# Reviewing a minibinder against a winged helix-turn-helix regulator

The starting design is a 90-residue minibinder that lays two helices against a winged helix-turn-helix transcriptional regulator from a Clostridiales bacterium, or possibly one domain of it.

Target sequence: MDNQMLRKASRMLKTMADPTRLRILLVLGEGEISVKELCEQLGMEQSAISHQLSVLRRERLVTSRRQGRNSLYAPCDHHIYTLIDQVREHVEEL

Starting design: GTPEELERVLAAKAKLVAEHSRLNSKSEDLFRLNMRLVRQSDAAAADVRAAEAVVNEKMDVVYAKIRVLNAIIRQLKAELGLPPSIDDGQ

Modelled complex:
């Protein structure tokens, strides 16, 4: 792994390590969900959730698709789904 | 703190929340466009990424201001004996 790839990987992991963003990722790992539903599940205001999703989106950890006037969010691809799942399983064994 | 000061801060926050929402919609649109263009041309994707970065920077500034106003709102509500709200930031 060259230095550029290491910096990208480090930045990705630092982005994931934030407790609020990690909570969002864990919910998204269970399936595609709207911003409204995320707010309801996490007890957070919409601007906070939308902002955290924008941070995750910049790092290619999540993606969105439009459904009418709403955006539905999910982990960016199967690699991110697997990573989220492995983190959950490992923590559960501790 | 007074009820009038609280009302003014809530109004200022509402304007920032609306601006953040508009910026976020633009950021989402640019993100989706960027993803489509990466499949077609790296040069076009680079231009869209630069525009996306500008919008994201503006979003960061606006959200930082919202967080400041949330703290002021929480303080004013406490001084006035008003209950906290989830909209005050958690």
């Amino acid at each position: 792994m060259d230095n550029q790839m290491l910096r990208k990987a480090s930045r990705m992991l630092k982005t994931m390590a934030d407790p609020t963003r990690l909570r969002i990722l864990l919910v998204l790992g269970e399936g595609e969900i709207s911003v409204k539903e995320l707010c309801e599940q996490l007890g957070m205001e919409q601007s906070a959730i939308s902002h955290q999703l924008s941070v995750l989106r910049r790092e290619r950890l999540v993606t969105s698709r439009r459904q009418g006037r709403n955006s539905l969010y999910a982990p960016c691809d199967h690699h991110i789904y697997t990573l989220i799942d492995q983190v959950r399983e490992h923590v559960e064994e501790l | 703190g007074t009820p009038e000061e609280l009302e003014r801060v809530l109004a200022a926050k509402a304007k920032l929340v609306a601006e953040h929402s508009r910026l976020n919609s633009k950021s989402e649109d640019l993100f989706r466009l960027n993803m489509r263009l990466v499949r077609q041309s790296d040069a076009a994707a680079a231009d869209v990424r630069a525009a996306e970065a500008v919008v994201n920077e503006k979003m960061d500034v606006v959200y930082a201001k919202i967080r400041v106003l949330n703290a002021i709102i929480r303080q004013l509500k406490a001084e006035l004996g008003l209950p906290p709200s989830i909209d005050d930031g958690q």

The binder's first helix runs from the target's loop residue E45, past helical H51 and R57, to the strands bearing T63, S64, R66, S71 and Y73. Its second helix faces target A48, H51, R58 and R60, and its tail rests against target G43 and M44.

All structures here are predicted, and every outcome comes from comparing modelled interfaces, with nothing measured. Each trial mutates the binder and is judged against the incumbent, the best design up to that point.

## 1. D60G

In the D60G variant, the predicted interaction with the target is weakened. Binder D60, on the second helix, hydrogen-bonds to target H51 and forms a salt bridge with R58. Glycine can do neither and tends to destabilize helices, which may explain why no reliable pose emerges.

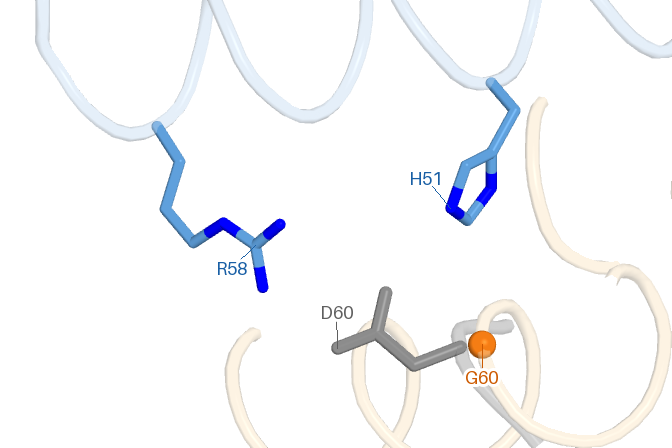
D60G beside target H51 and R58, with the old side chain gray, the new one orange and target residues blue. Each close-up shows one of several predicted models, with close polar atoms joined by dashes; the text follows the consensus of the predictions, so the two can differ.

## 2. F31Q

Introducing F31Q decreases the binder's predicted affinity. The F31 ring, on the first helix, lies against target R57 and T63. Glutamine offers a narrower, polar surface that probably covers this patch poorly, and the variant's placement is uncertain.

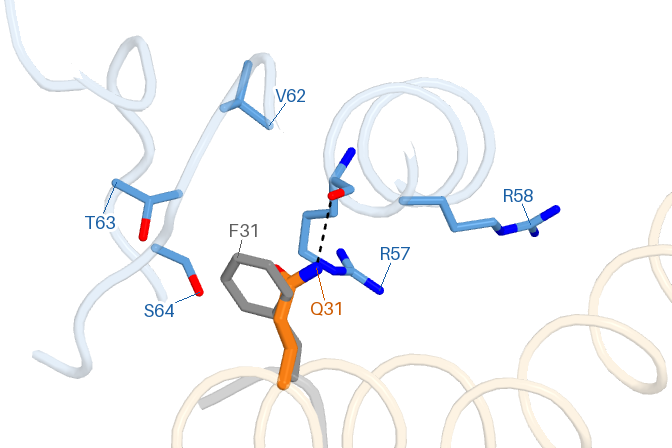
F31Q with target R57, R58, V62, T63 and S64.

## 3. N70H

With N70H, binding is expected to fall relative to the incumbent. Binder N70, on the second helix, only grazes target E45, yet the histidine variant has no dependable pose. So faint a contact does not explain the loss.

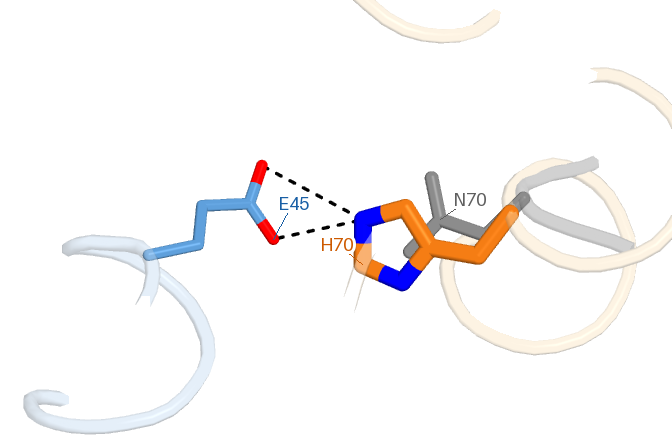
N70H near target E45.

## 4. S27Y

For S27Y, predicted binding goes down. The small hydroxyl side chain of binder S27 hydrogen-bonds to target R57 from the first helix. Tyrosine carries its hydroxyl much farther out, on a ring that may not fit here, and the docking becomes doubtful.

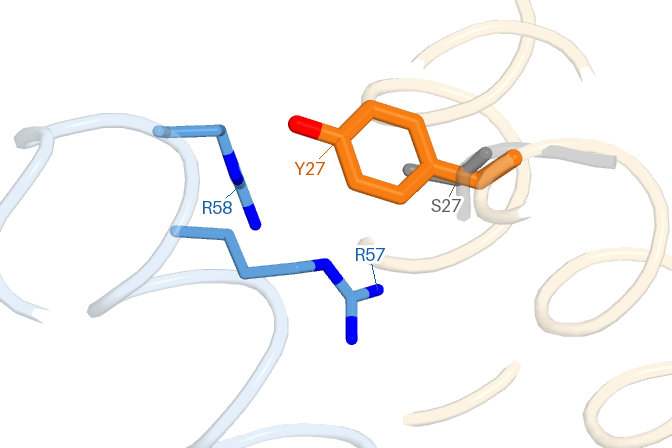
S27Y beside target R57 and R58.

## 5. M59L

M59L brings no predicted gain or loss, so the incumbent stays. Both side chains, on the binder's second helix, just brush target H51, S54 and R58, which suggests that either hydrophobic residue serves. Binder R49 also loses its close approach to the like-charged target R60, with no evident benefit.

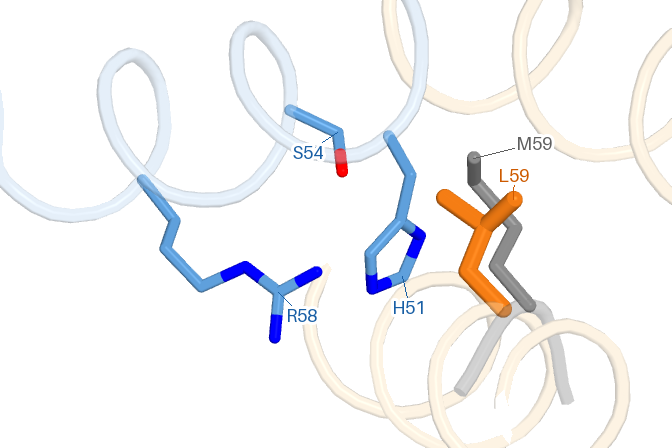
M59L facing target H51, S54 and R58.

## 6. K13H

The K13H variant has a weaker modelled interaction with the target. Binder K13, on the first helix, forms a salt bridge with target E45. Histidine is shorter and mostly neutral, so it is unlikely to maintain that pairing, and no convincing complex is found.

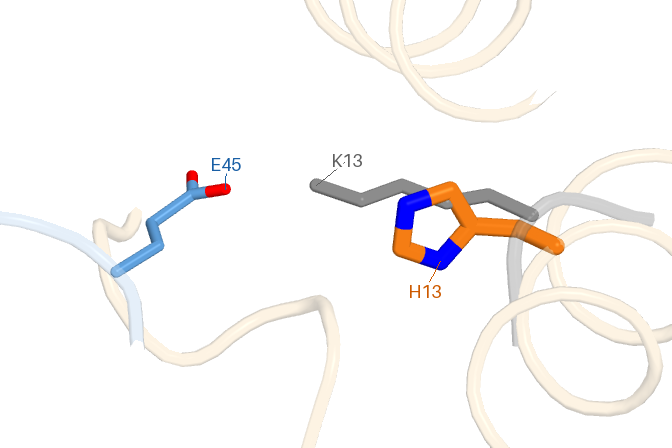
K13H opposite target E45.

## 7. S27H

Introducing S27H lowers predicted affinity and leaves the pose unresolved. Histidine can form hydrogen bonds, but apparently cannot stand in for the serine at target R57. Two different rings have now fared worse at this binder position, suggesting limited room.

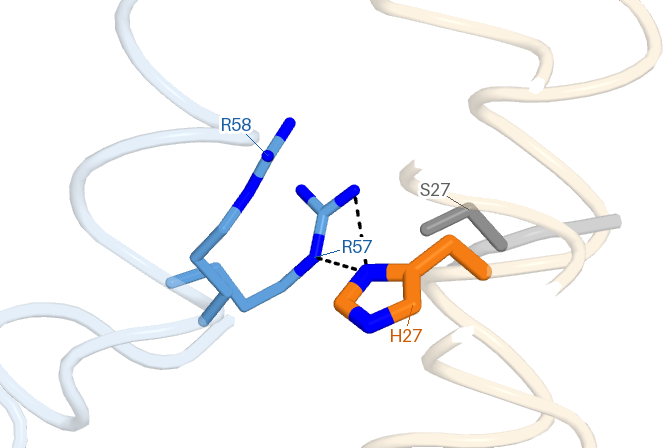
S27H next to target R57 and R58.

## 8. N56D

With N56D, binding is expected to increase, and the variant becomes the incumbent. Binder N56, on the second helix, rests against target R58 and makes a backbone hydrogen bond with it. Aspartate keeps the packing and trades that bond for a salt bridge, plausibly helping by adding complementary charge at the same size.

Elsewhere, binder R32 settles against target R66, while binder N34 gains a hydrogen bond and E52 a salt bridge to target R60. These may share in the gain.

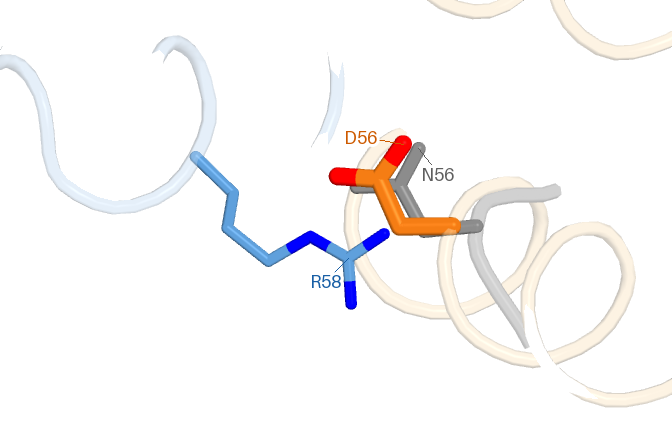
N56D alongside target R58.

## 9. F31W+N70G

For F31W+N70G, predicted binding drops sharply, with no trustworthy pose. In the incumbent, binder F31 lies against target R57, R60 and T63, while N70 skims target E45. Tryptophan may be too bulky and glycine may loosen the second helix, but their effects cannot be separated.

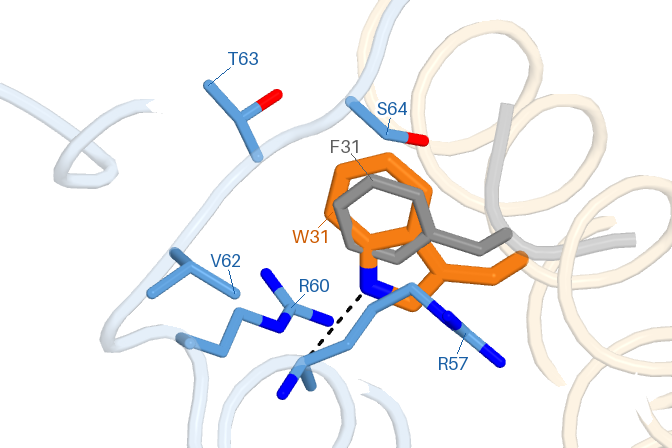
F31W, one of the paired mutations, with target R57, R60, V62, T63 and S64.

## 10. D60H

D60H is predicted to bind worse and is dropped. Histidine removes the negative charge that pairs binder D60 with target R58, and the complex is no longer clearly defined. Together with the glycine result, this points to a need for the carboxylate.

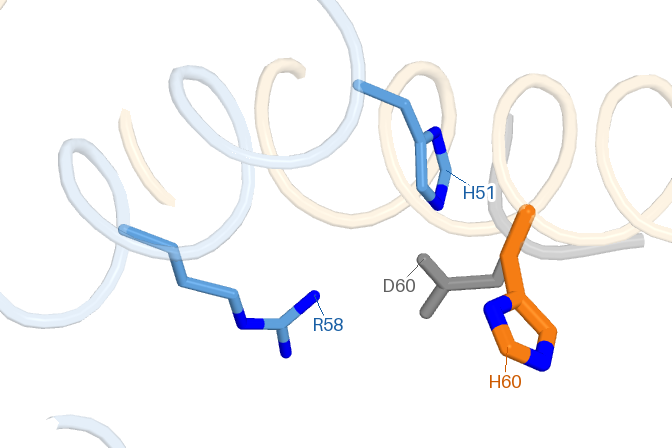
D60H beside target H51 and R58.

## 11. D29E+R32E

In the D29E+R32E variant, the predicted interaction is greatly weakened and the pose is in doubt. On the first helix, binder D29 forms a salt bridge with target R66. Binder R32 hydrogen-bonds to target S64 and S71 and leans against R66 despite their like charges.

Glutamate at 32 might seem a better partner for R66, but it lacks arginine's reach and hydrogen-bond donors. That is a possible cause, although the longer acid at 29 could also contribute.

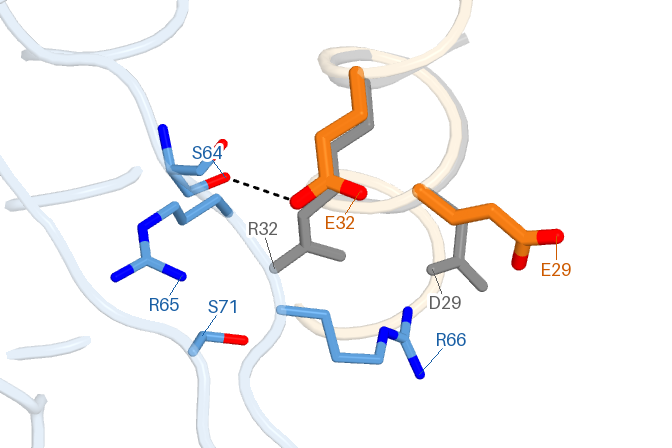
R32E and D29E with target S64, R65, R66 and S71.

## 12. F31I

Introducing F31I reduces predicted affinity, and the binder finds no assured placement. Isoleucine is hydrophobic, but its short, branched shape probably cannot span target R57, R60 and T63 as the flat phenyl ring does.

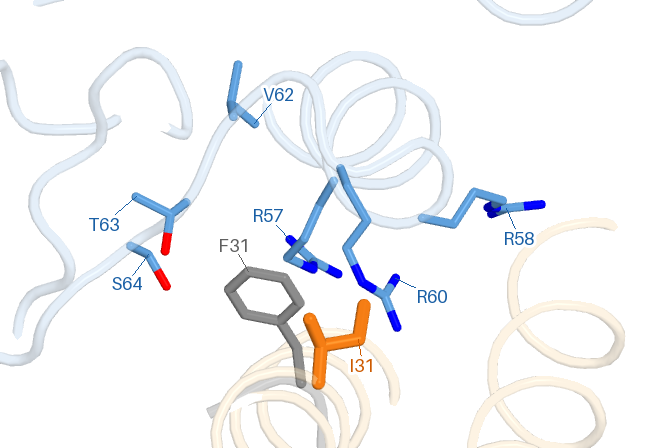
F31I among target R57, R58, R60, V62, T63 and S64.

## 13. Y63Q

With Y63Q, binding is expected to fall far below the incumbent's. Binder Y63, on the second helix, covers target A48 and H51. Glutamine gives up that aromatic surface and yields no credible pose, suggesting that the ring anchors this end of the interface.

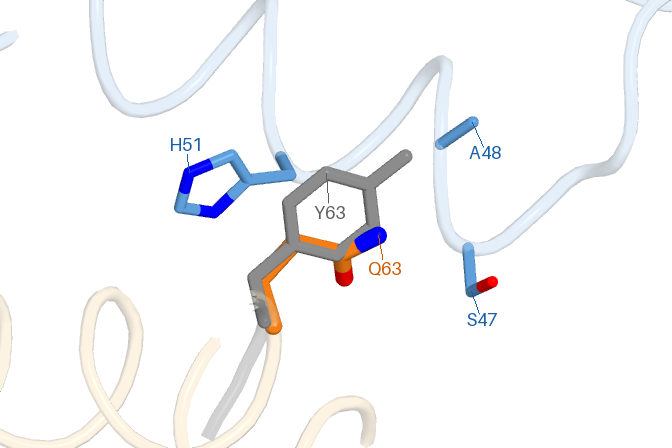
Y63Q facing target S47, A48 and H51.

## 14. D29L+E52D

For D29L+E52D, predicted binding stays about level, and neither mutation is kept. Binder D29 and E52 form salt bridges with target R66 and R60 respectively, whereas neither replacement holds a lasting contact. The hydrogen bond from binder N34 to target R60 also disappears. These links appear dispensable here, unless the mutations compensate in some unseen way.

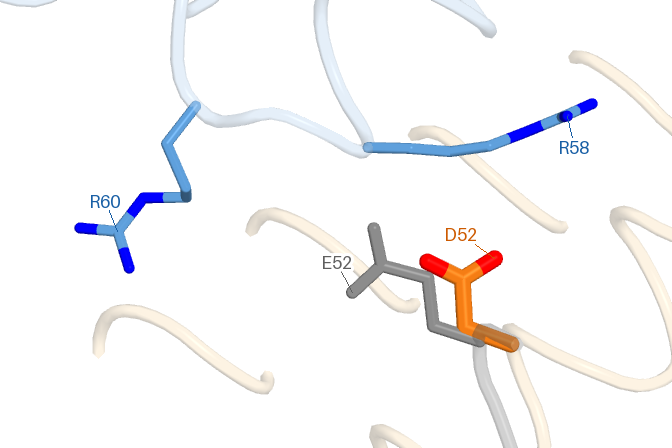
E52D, one of the paired mutations, near target R58 and R60.

## 15. E28D

E28D is predicted to bind much worse and is dropped. Binder E28 reaches from the first helix to hydrogen-bond with target S71 and Y73. Aspartate has the same charge but is one methylene shorter, and the pose becomes unreliable, so reach is probably what matters.

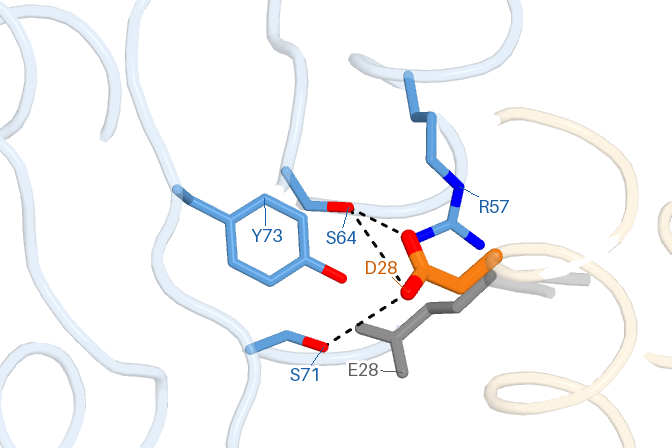
E28D with target R57, S64, S71 and Y73.

## 16. R49Q

In the R49Q variant, the predicted interaction is greatly strengthened, making it the incumbent. Binder R49, on the second helix, sits close to the like-charged target R60, while the neutral glutamine only brushes it. Relief of repulsion may help in this particular arrangement. The gain comes even though binder R32 stops packing against target R66 and binder N34 loses its hydrogen bond to target R60.

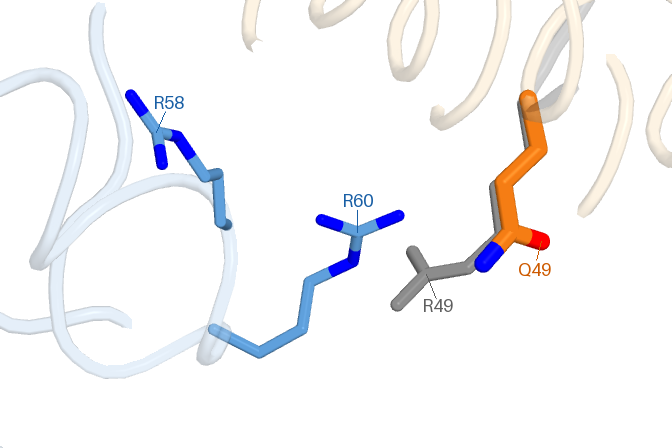
R49Q near target R58 and R60.

## 17. N34H+A43P

Introducing N34H+A43P increases predicted affinity, and both mutations are carried forward. Binder N34, on the first helix, makes only glancing contact with target R60, whereas histidine hydrogen-bonds to it. Binder position 43, on the second helix, has no persistent target contact as alanine or proline. The new bond is a plausible contributor, but proline could reshape the binder, and neither mutation is tested alone.

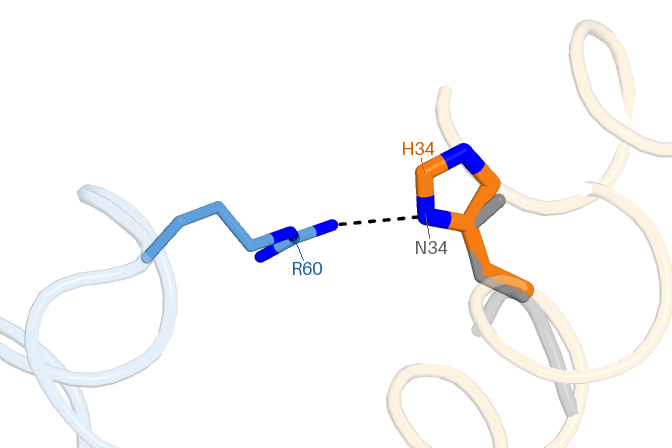
N34H, one of the paired mutations, beside target R60.

## 18. Q49R

With Q49R, binding is expected to rise, and this reversion becomes the incumbent. Where glutamine skimmed target R60, the restored arginine packs against it and hydrogen-bonds to the backbone of target R58, although the like charges are close again.

Charge alone therefore cannot explain position 49. With H34 and P43 present, arginine seems to adopt an arrangement whose contacts outweigh the repulsion, something it apparently lacked before.

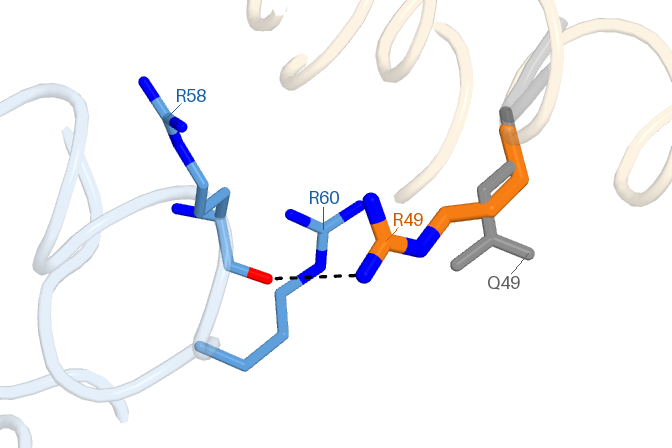
Q49R with target R58 and R60.

## 19. F31I

For F31I on this newer background, predicted binding goes down, and the incumbent stays. This time the pose holds: isoleucine still meets target R57 and R60 but loses T63, supporting the idea that it covers too little of the patch. Binder R49 also loses its bond to the target R58 backbone, and binder D87 no longer sits close to the like-charged target E45.

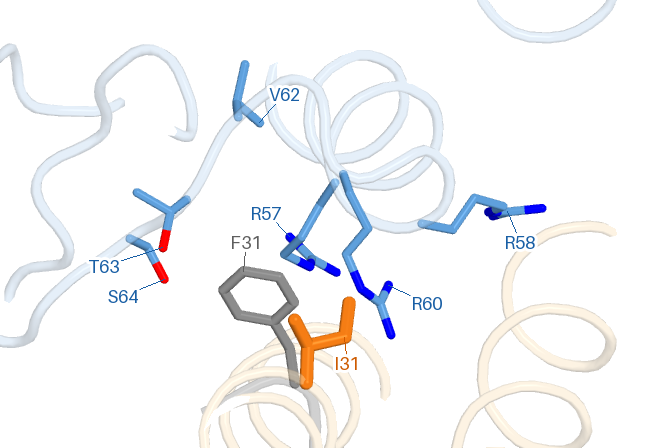
F31I on the newer background, with target R57, R58, R60, V62, T63 and S64.

## The final design and what the target favors

The best design is the one from trial 18, carrying N34H+A43P+N56D, with arginine restored at 49. Its interface is modelled with confidence, and it is predicted to bind far better than the starting design.

Final design: GTPEELERVLAAKAKLVAEHSRLNSKSEDLFRLHMRLVRQSDPAAADVRAAEAVVDEKMDVVYAKIRVLNAIIRQLKAELGLPPSIDDGQ

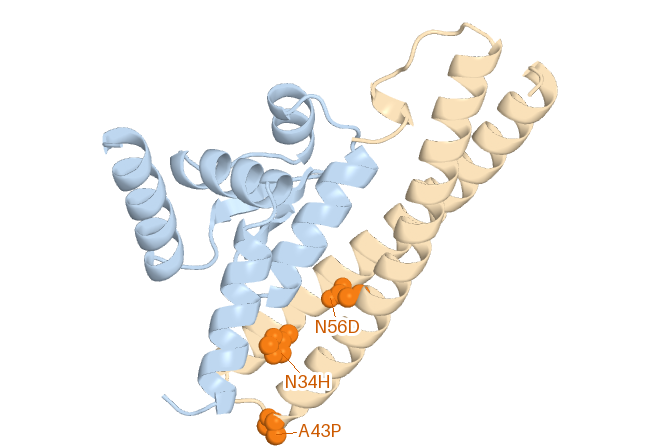
The final complex, with the target pale blue, the binder pale orange and side chains that differ from the start as orange spheres.

The predictions favor aromatic packing flanked by well-placed polar groups. On the binder, they call for phenylalanine at 31 across target R57, R60 and T63, and tyrosine at 63 over target A48 and H51. Aspartates at binder 56 and 60 suit target R58, and lysine at binder 13 suits target E45. Binder 28 needs glutamate's length to reach target S71 and Y73, while binder 27 favors a small hydrogen-bonding residue beside target R57.

Less certain preferences are arginine at binder 32, for target S64 and S71, and histidine at binder 34, for target R60, since both positions changed only in paired mutations. Binder 49 depends on its surroundings, with arginine preferred once H34 and P43 are present. Binder 59 tolerates leucine, and the salt bridges from 29 and 52 look optional.

The predictions argue against rings at binder 27, a shorter acid at 28, loss of the charge at 13 or 60, and replacing the aromatic at 31 or 63. Asparagine at 70 is also best left in place, although its contacts do not show why.